Replacements in an antibody Fv modelled against a KCTD9-like protein

The target was BTB/POZ domain-containing protein KCTD9-like from Rhipicephalinae, possibly a single domain of it.

Target sequence: MMYADLKGADLRSCKMGDPDGPLAWNADLSWANLTDAIMDESVLYGVNFRYATLTNASLQNCDLRHAVLGNADVLDCKLSGSDMRGVDLRR

Starting Fv, numbered sequentially along each chain: VH: QVQLQQSGAELVKPGASVKLSCKASGYFYDEDVMYWVKQRPGQGLEWIGEIFVRNDRTNFNEKFKSKATLTVDKSSSTAYMQLSSLTSEDSAVYYCTRSNDEEYWGQGTLVTVSA VL: DIQMTQSPASLSVSVGETVTITCRASENIIGALAWYQQKQGKSPQLLVYAADELDDGVPSRFSGSGSGTQYSLKINSLQSEDFGSYYCQHYLSRPETFGGGTKLEIK

Computed backbone of the complex, before any changes:
Amino acid sequence: MMYADLKGADLRSCKMGDPDGPLAWNADLSWANLTDAIMDESVLYGVNFRYATLTNASLQNCDLRHAVLGNADVLDCKLSGSDMRGVDLRR
Amino acid sequence: QVQLQQSGAELVKPGASVKLSCKASGYFYDEDVMYWVKQRPGQGLEWIGEIFVRNDRTNFNEKFKSKATLTVDKSSSTAYMQLSSLTSEDSAVYYCTRSNDEEYWGQGTLVTVSA
Amino acid sequence: DIQMTQSPASLSVSVGETVTITCRASENIIGALAWYQQKQGKSPQLLVYAADELDDGVPSRFSGSGSGTQYSLKINSLQSEDFGSYYCQHYLSRPETFGGGTKLEIK
Repeated sequence: MMYADLKGADLRSCKMGDPDGPLAWNADLSWANLTDAIMDESVLYGVNFRYATLTNASLQNCDLRHAVLGNADVLDCKLSGSDMRGVDLRR
Repeated sequence: QVQLQQSGAELVKPGASVKLSCKASGYFYDEDVMYWVKQRPGQGLEWIGEIFVRNDRTNFNEKFKSKATLTVDKSSSTAYMQLSSLTSEDSAVYYCTRSNDEEYWGQGTLVTVSA
Repeated sequence: DIQMTQSPASLSVSVGETVTITCRASENIIGALAWYQQKQGKSPQLLVYAADELDDGVPSRFSGSGSGTQYSLKINSLQSEDFGSYYCQHYLSRPETFGGGTKLEIK
């Protein structure tokens, strides 16, 4: 999923992470274009968003624990209701 | 040890262009992000823009989008910023940075725009 | 754009005192905040990233805190080498913006 072009994609209720598994096996969305994507109610535990564009993306009510957001662009992104404990903001 | 070495001071005339360089020790990694910062004398820091080494993608502060051009030469491990149509407002110290889990700053380049 | 309002603009203190510098973001930046120290005539140096993570080699007398729109840098037991200017910066989105800075001077 590196470099994926997912602009405007409907990815509601997806599972791209496993809270019970090693973080290295979770989805790699680094460099992805997620502009305007809808990912509400998804399990995104430990997902790598490094360098991704999340402009106007909707990530409401997600499990984002330990997600990696370093060098991501999170402009106007909707995050309400999401669990962001342990999010990695090292750039 | 010096991680980023910036080019020397520039004295330039209004309307000219200048190209500033920022050479990394070693080589660039694909995951490196180079960004540039302006500081006018006695004033704070302004983020100009960035370039991603992997694919040359750039983002700019809108104030600088028509003023600055950013490039990277991987073979020489050097980042460049060209400033165009210089005015006295462009007189400042310009810093480059290199970020990939660790962050390094160059020593700065003084640009003086004088009639 | 997200604006950063930093205070105070300047502060006159003695060695050994405890100092707190604050930054307010115009919107929630979810902890995507860095603090920099700039000594006179030198380039800025990273102190803190992710609001509260000390960069490698930064003395433990420095600490960052905050969440949402409100963030602070604290310097316990100020040393003579700590005088200079301090800047916060958000990096949640583009453009990244700096606070206006705090000049920390010896009393």

All structures were modelled, and every statement about binding is a computed prediction rather than a measurement.

The first variant, heavy-chain E31I with light-chain Y91W, was flagged as probably far looser than the baseline, the starting Fv. Heavy-chain E31 had lain against target Y51, while light-chain Y91 in CDR-L3 had hydrogen-bonded to the target L89 backbone and rested on target R91. Tryptophan is larger and lacks that hydroxyl, but the variant could not be placed reliably, leaving the cause uncertain.

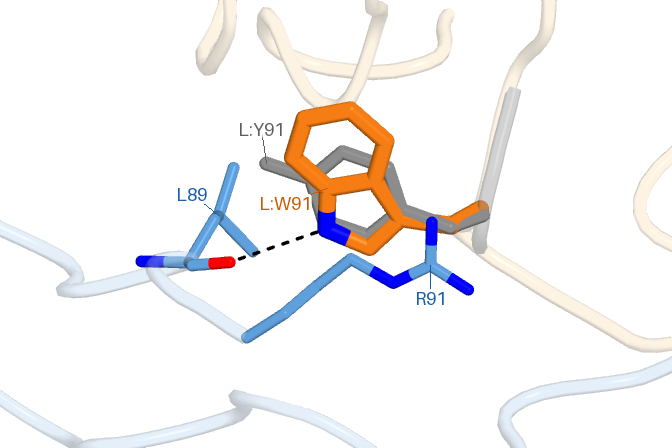
Light-chain Y91W near target L89 and R91, with the old side chain gray, the new one orange and target residues blue. Throughout, dashed lines are the polar contacts of just the one model drawn; a bond that most other predictions lack is treated as absent in the text.

Light-chain Y91E, L92N and R94L together drew a flag for a possible large affinity loss. In the baseline, L92 lay against target V74, and R94 hydrogen-bonded to the backbone of target N71 and A72. No dependable complex emerged; removing an aromatic ring, a nonpolar side chain and a hydrogen-bond donor may have stripped CDR-L3 of its grip.

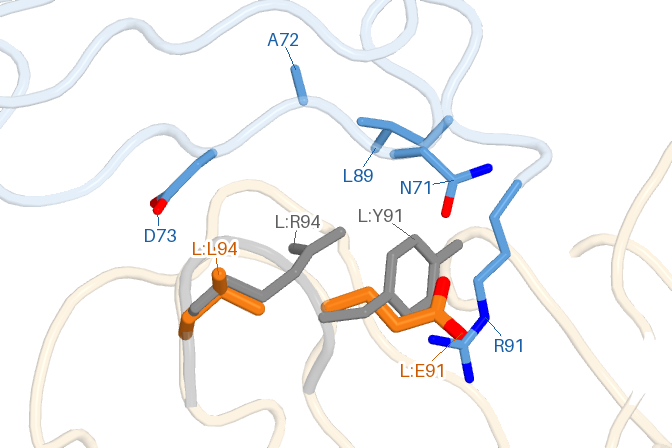
Light-chain R94L and Y91E, overlaid on the earlier pose, with target N71, A72, D73, L89 and R91.

With light-chain I30F in place, the Fv was predicted to bind worse. This CDR-L1 residue kept its contact with target L79 and reached target M84, but heavy-chain Y35 lost its hydrogen bond to target R91. The bulkier ring may have shifted the fit elsewhere.

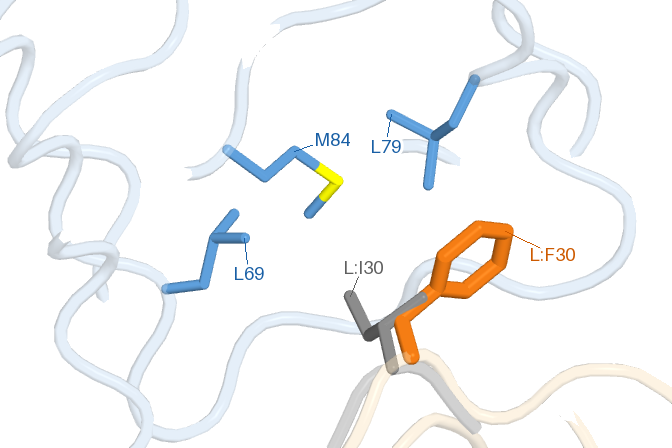
Light-chain I30F with target L69, L79 and M84.

When heavy-chain S99T was made, predicted binding went up, and this variant became the baseline. In CDR-H3, serine had grazed target R91, whereas threonine grazed target N71; heavy-chain Y35 also eased away from target R91. These contacts did not explain the gain, although a β-branched side chain might steady the loop.

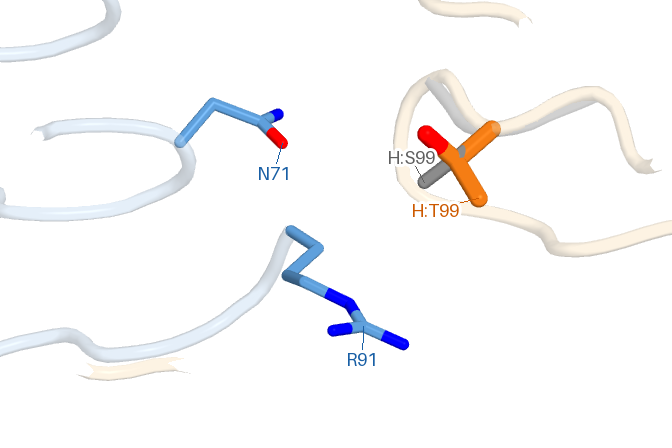
Heavy-chain S99T with target N71 and R91.

Heavy-chain D101L with light-chain G31N and R94N was flagged as probably looser than the baseline. Heavy-chain L101 kept backbone bonding to target R91 but could not form aspartate's salt bridge with target R50. Light-chain position 31 still only brushed target L89. The shorter light-chain N94 lost the bonds to target N71 and A72, and neighbouring L92 lost its backbone bond to target V74, so either loop could have been responsible.

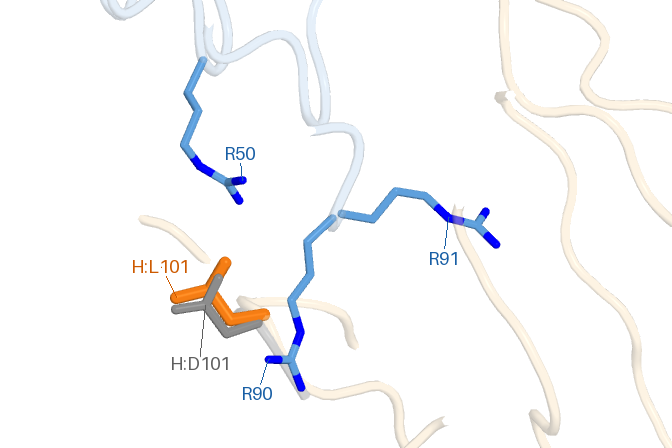
Heavy-chain D101L with target R50, R90 and R91.

For heavy-chain R57A with light-chain I30Q and Y91L, the prediction was a large affinity loss. The replacements removed the heavy-chain arginine that bonded to the target Y51 backbone, put a polar group beside target L79, and took away the light-chain tyrosine at target L89 and R91. Without a trustworthy model of the complex, these effects could not be separated.

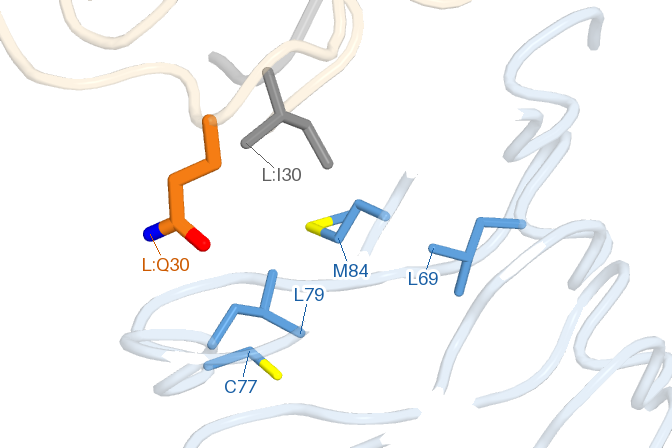
Light-chain I30Q with target L69, C77, L79 and M84.

Carrying heavy-chain Y35T and F52I and light-chain L92F, the Fv plausibly bound worse in the model. Light-chain F92 preserved leucine's contacts with target V74, and heavy-chain position 35 gave up only a marginal contact. In CDR-H2, I52 retained target W31 but lost target Y51, as did heavy-chain E31, which moved toward target Y3 and W31. A ring at heavy-chain 52 may be needed to span both target aromatics.

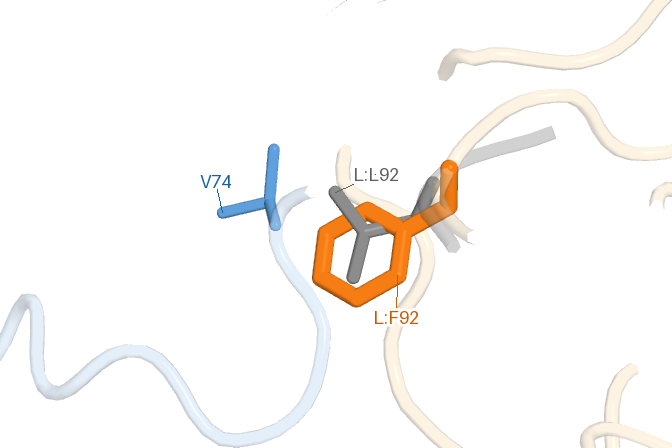
Light-chain L92F with target V74.

On making light-chain Y91W and S93T, predicted binding fell steeply. Serine had rested against target L75, and tyrosine against target L89 and R91. The variant's position on the target was unresolved, as in every earlier variant lacking light-chain Y91, suggesting that this tyrosine's size and hydroxyl mattered.

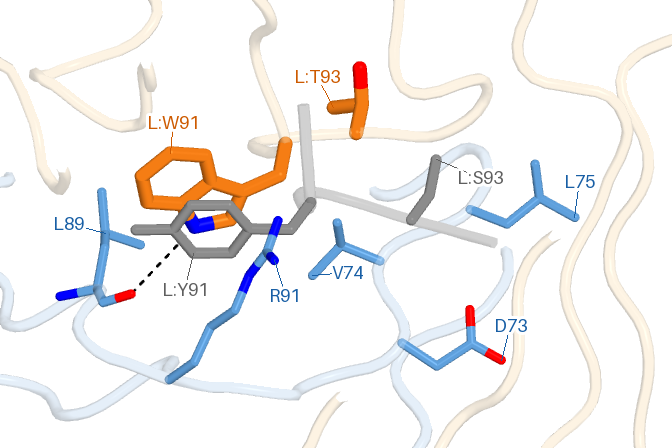
Light-chain Y91W and S93T with target D73, V74, L75, L89 and R91.

Heavy-chain E31D was flagged as probably indistinguishable from the baseline and was not kept. Both acids, in CDR-H1, lay against target Y51 and hydrogen-bonded to it through their backbone, an interaction that should depend little on side-chain length.

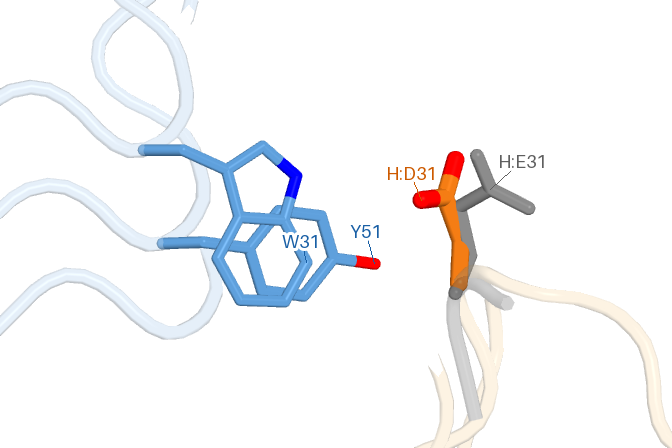
Heavy-chain E31D with target W31 and Y51.

Heavy-chain V33F and R54M with light-chain Y49H raised a flag for a possible large affinity loss. Heavy-chain V33 had touched target Y51, heavy-chain R54 had bonded to target Y3 and covered target W31, and the light-chain framework residue Y49 had bonded to target R90. No convincing arrangement was found; crowding by phenylalanine and lost hydrogen bonds were both possible causes.

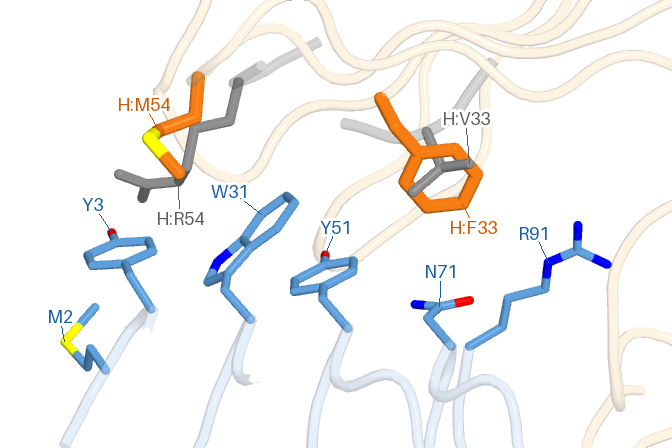
Heavy-chain R54M and V33F with target M2, Y3, W31, Y51, N71 and R91.

With heavy-chain E31D and light-chain S93G in place, the Fv was predicted to bind better, and both were carried forward. Heavy-chain D31 kept its contacts with target Y51. Glycine only skimmed target D73, V74 and L75, but light-chain I2 now met target L75, and heavy-chain D101 gained a backbone bond to target R90. Since E31D alone had been neutral, S93G probably drove the gain, perhaps by making room beside that target leucine.

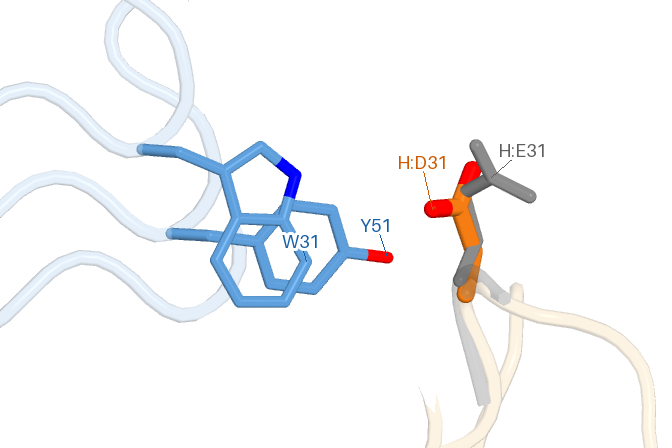
Heavy-chain E31D with target W31 and Y51.

When heavy-chain F52Y and light-chain G31Q and G93Y were introduced, predicted binding dropped sharply. Heavy-chain Y52 added a bond to the target N71 backbone, and light-chain Q31 stayed peripheral. Light-chain Y93 lay against target V74, but light-chain I2 lost target L75, and heavy-chain N55 and R57 lost target W31. New hydrogen bonds, including ones to target T53 and R91, apparently did not offset the disturbed packing.

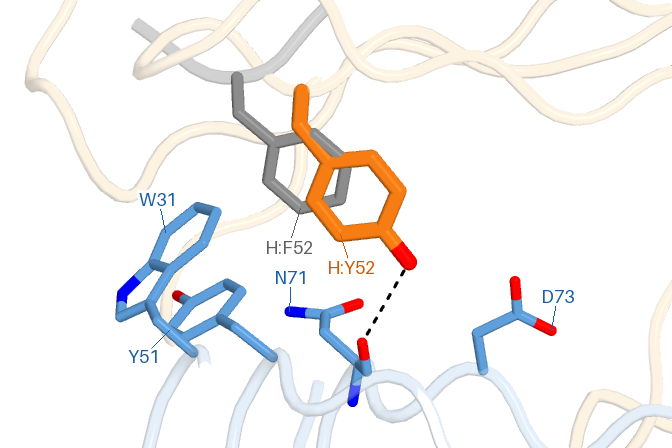
Heavy-chain F52Y with target W31, Y51, N71 and D73.

Heavy-chain F28L and Y35A with light-chain E27D were flagged as probably tighter, and this variant became the baseline. Heavy-chain position 28 made no lasting target contact before or after, and alanine removed Y35's faint contact with target R91. Light-chain D27 remained near the like-charged target D76, while light-chain Y49 lost its bond to target R90. The contacts offered no clear explanation, and no single replacement could be credited.

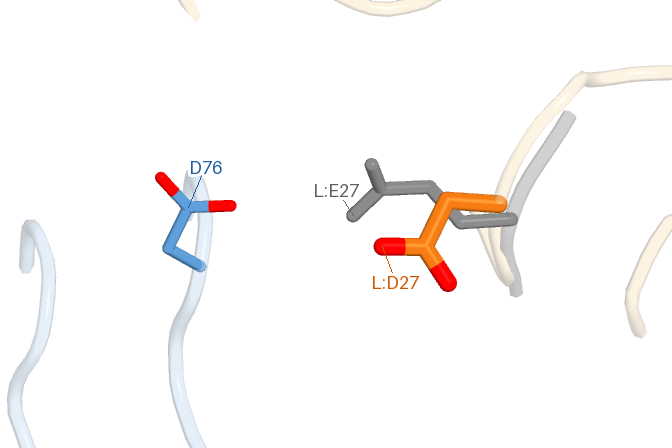
Light-chain E27D with target D76.

For heavy-chain N55F, R57A and E102K, a large affinity loss was predicted. F55 added target Y3 to its contact with target W31, but A57 lost the bond to the target Y51 backbone, and heavy-chain D31 and F52 also left Y51. Heavy-chain K102 lost glutamate's slight contact with target R90, possibly through charge repulsion. Release of target Y51 seemed a likely contributor.

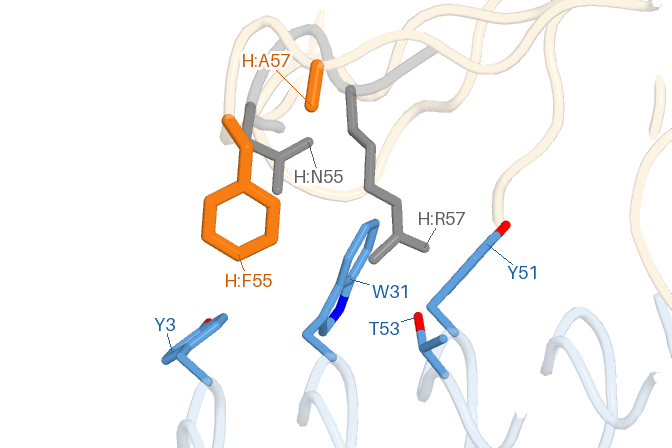
Heavy-chain N55F and R57A with target Y3, W31, Y51 and T53.

With heavy-chain D101A in place, the Fv was expected to bind about the same, and the baseline stood. Alanine lost the salt bridge to target R50 but kept the backbone bonds to target R90 and R91; light-chain A32 also slipped off target L89. The salt bridge thus appeared dispensable, making it an unlikely sole cause of the earlier loss involving D101L.

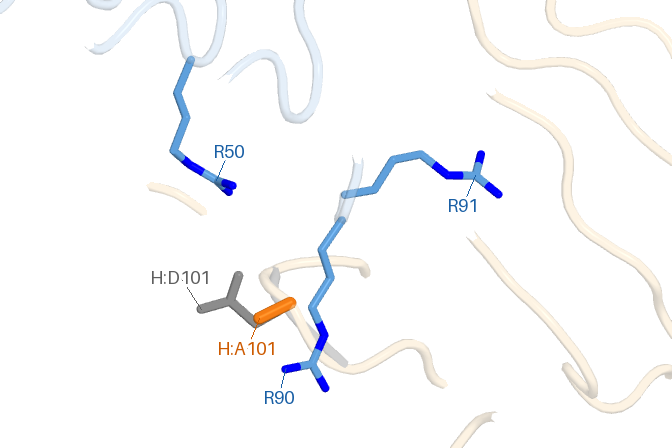
Heavy-chain D101A with target R50, R90 and R91.

The best design carried heavy-chain F28L, E31D, Y35A and S99T and light-chain E27D and S93G. It had a confidently modelled interface and was predicted to bind far better than the starting Fv.

Final Fv: VH: QVQLQQSGAELVKPGASVKLSCKASGYLYDDDVMAWVKQRPGQGLEWIGEIFVRNDRTNFNEKFKSKATLTVDKSSSTAYMQLSSLTSEDSAVYYCTRTNDEEYWGQGTLVTVSA VL: DIQMTQSPASLSVSVGETVTITCRASDNIIGALAWYQQKQGKSPQLLVYAADELDDGVPSRFSGSGSGTQYSLKINSLQSEDFGSYYCQHYLGRPETFGGGTKLEIK

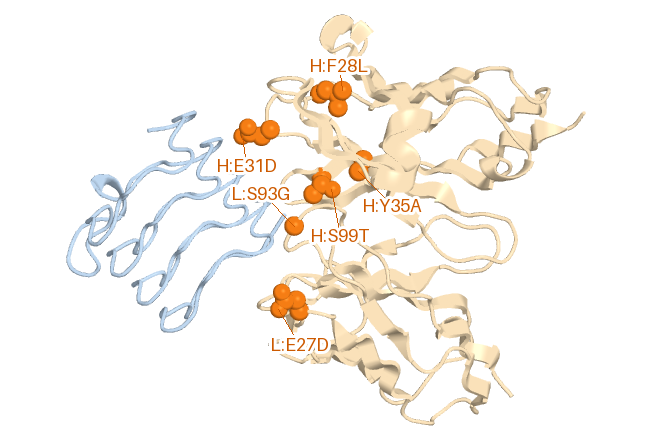
The final complex, with the target pale blue, the Fv pale orange and side chains differing from the start as orange spheres.

Overall, the predictions favored an acidic, hydrogen-bonding pocket for target R91, formed by heavy-chain E103 and light-chain Y36, Q89 and E96, which were never varied, together with light-chain Y91. Every variant replacing that tyrosine fared far worse, although it was never changed alone. At heavy-chain 101, the backbone appeared to matter more than the charge. Target Y3, W31 and Y51 were best served by heavy-chain F52, arginines at 54 and 57, a compact V33 and either acid at 31. Along target N71 to L79, the favored light-chain residues were arginine at 94 for backbone bonding, nonpolar L92 and I30, and glycine at 93. The predictions argued against added bulk at light-chain 30, 91 and 93, and against gaining contacts at the expense of those with target W31, Y51 or L75.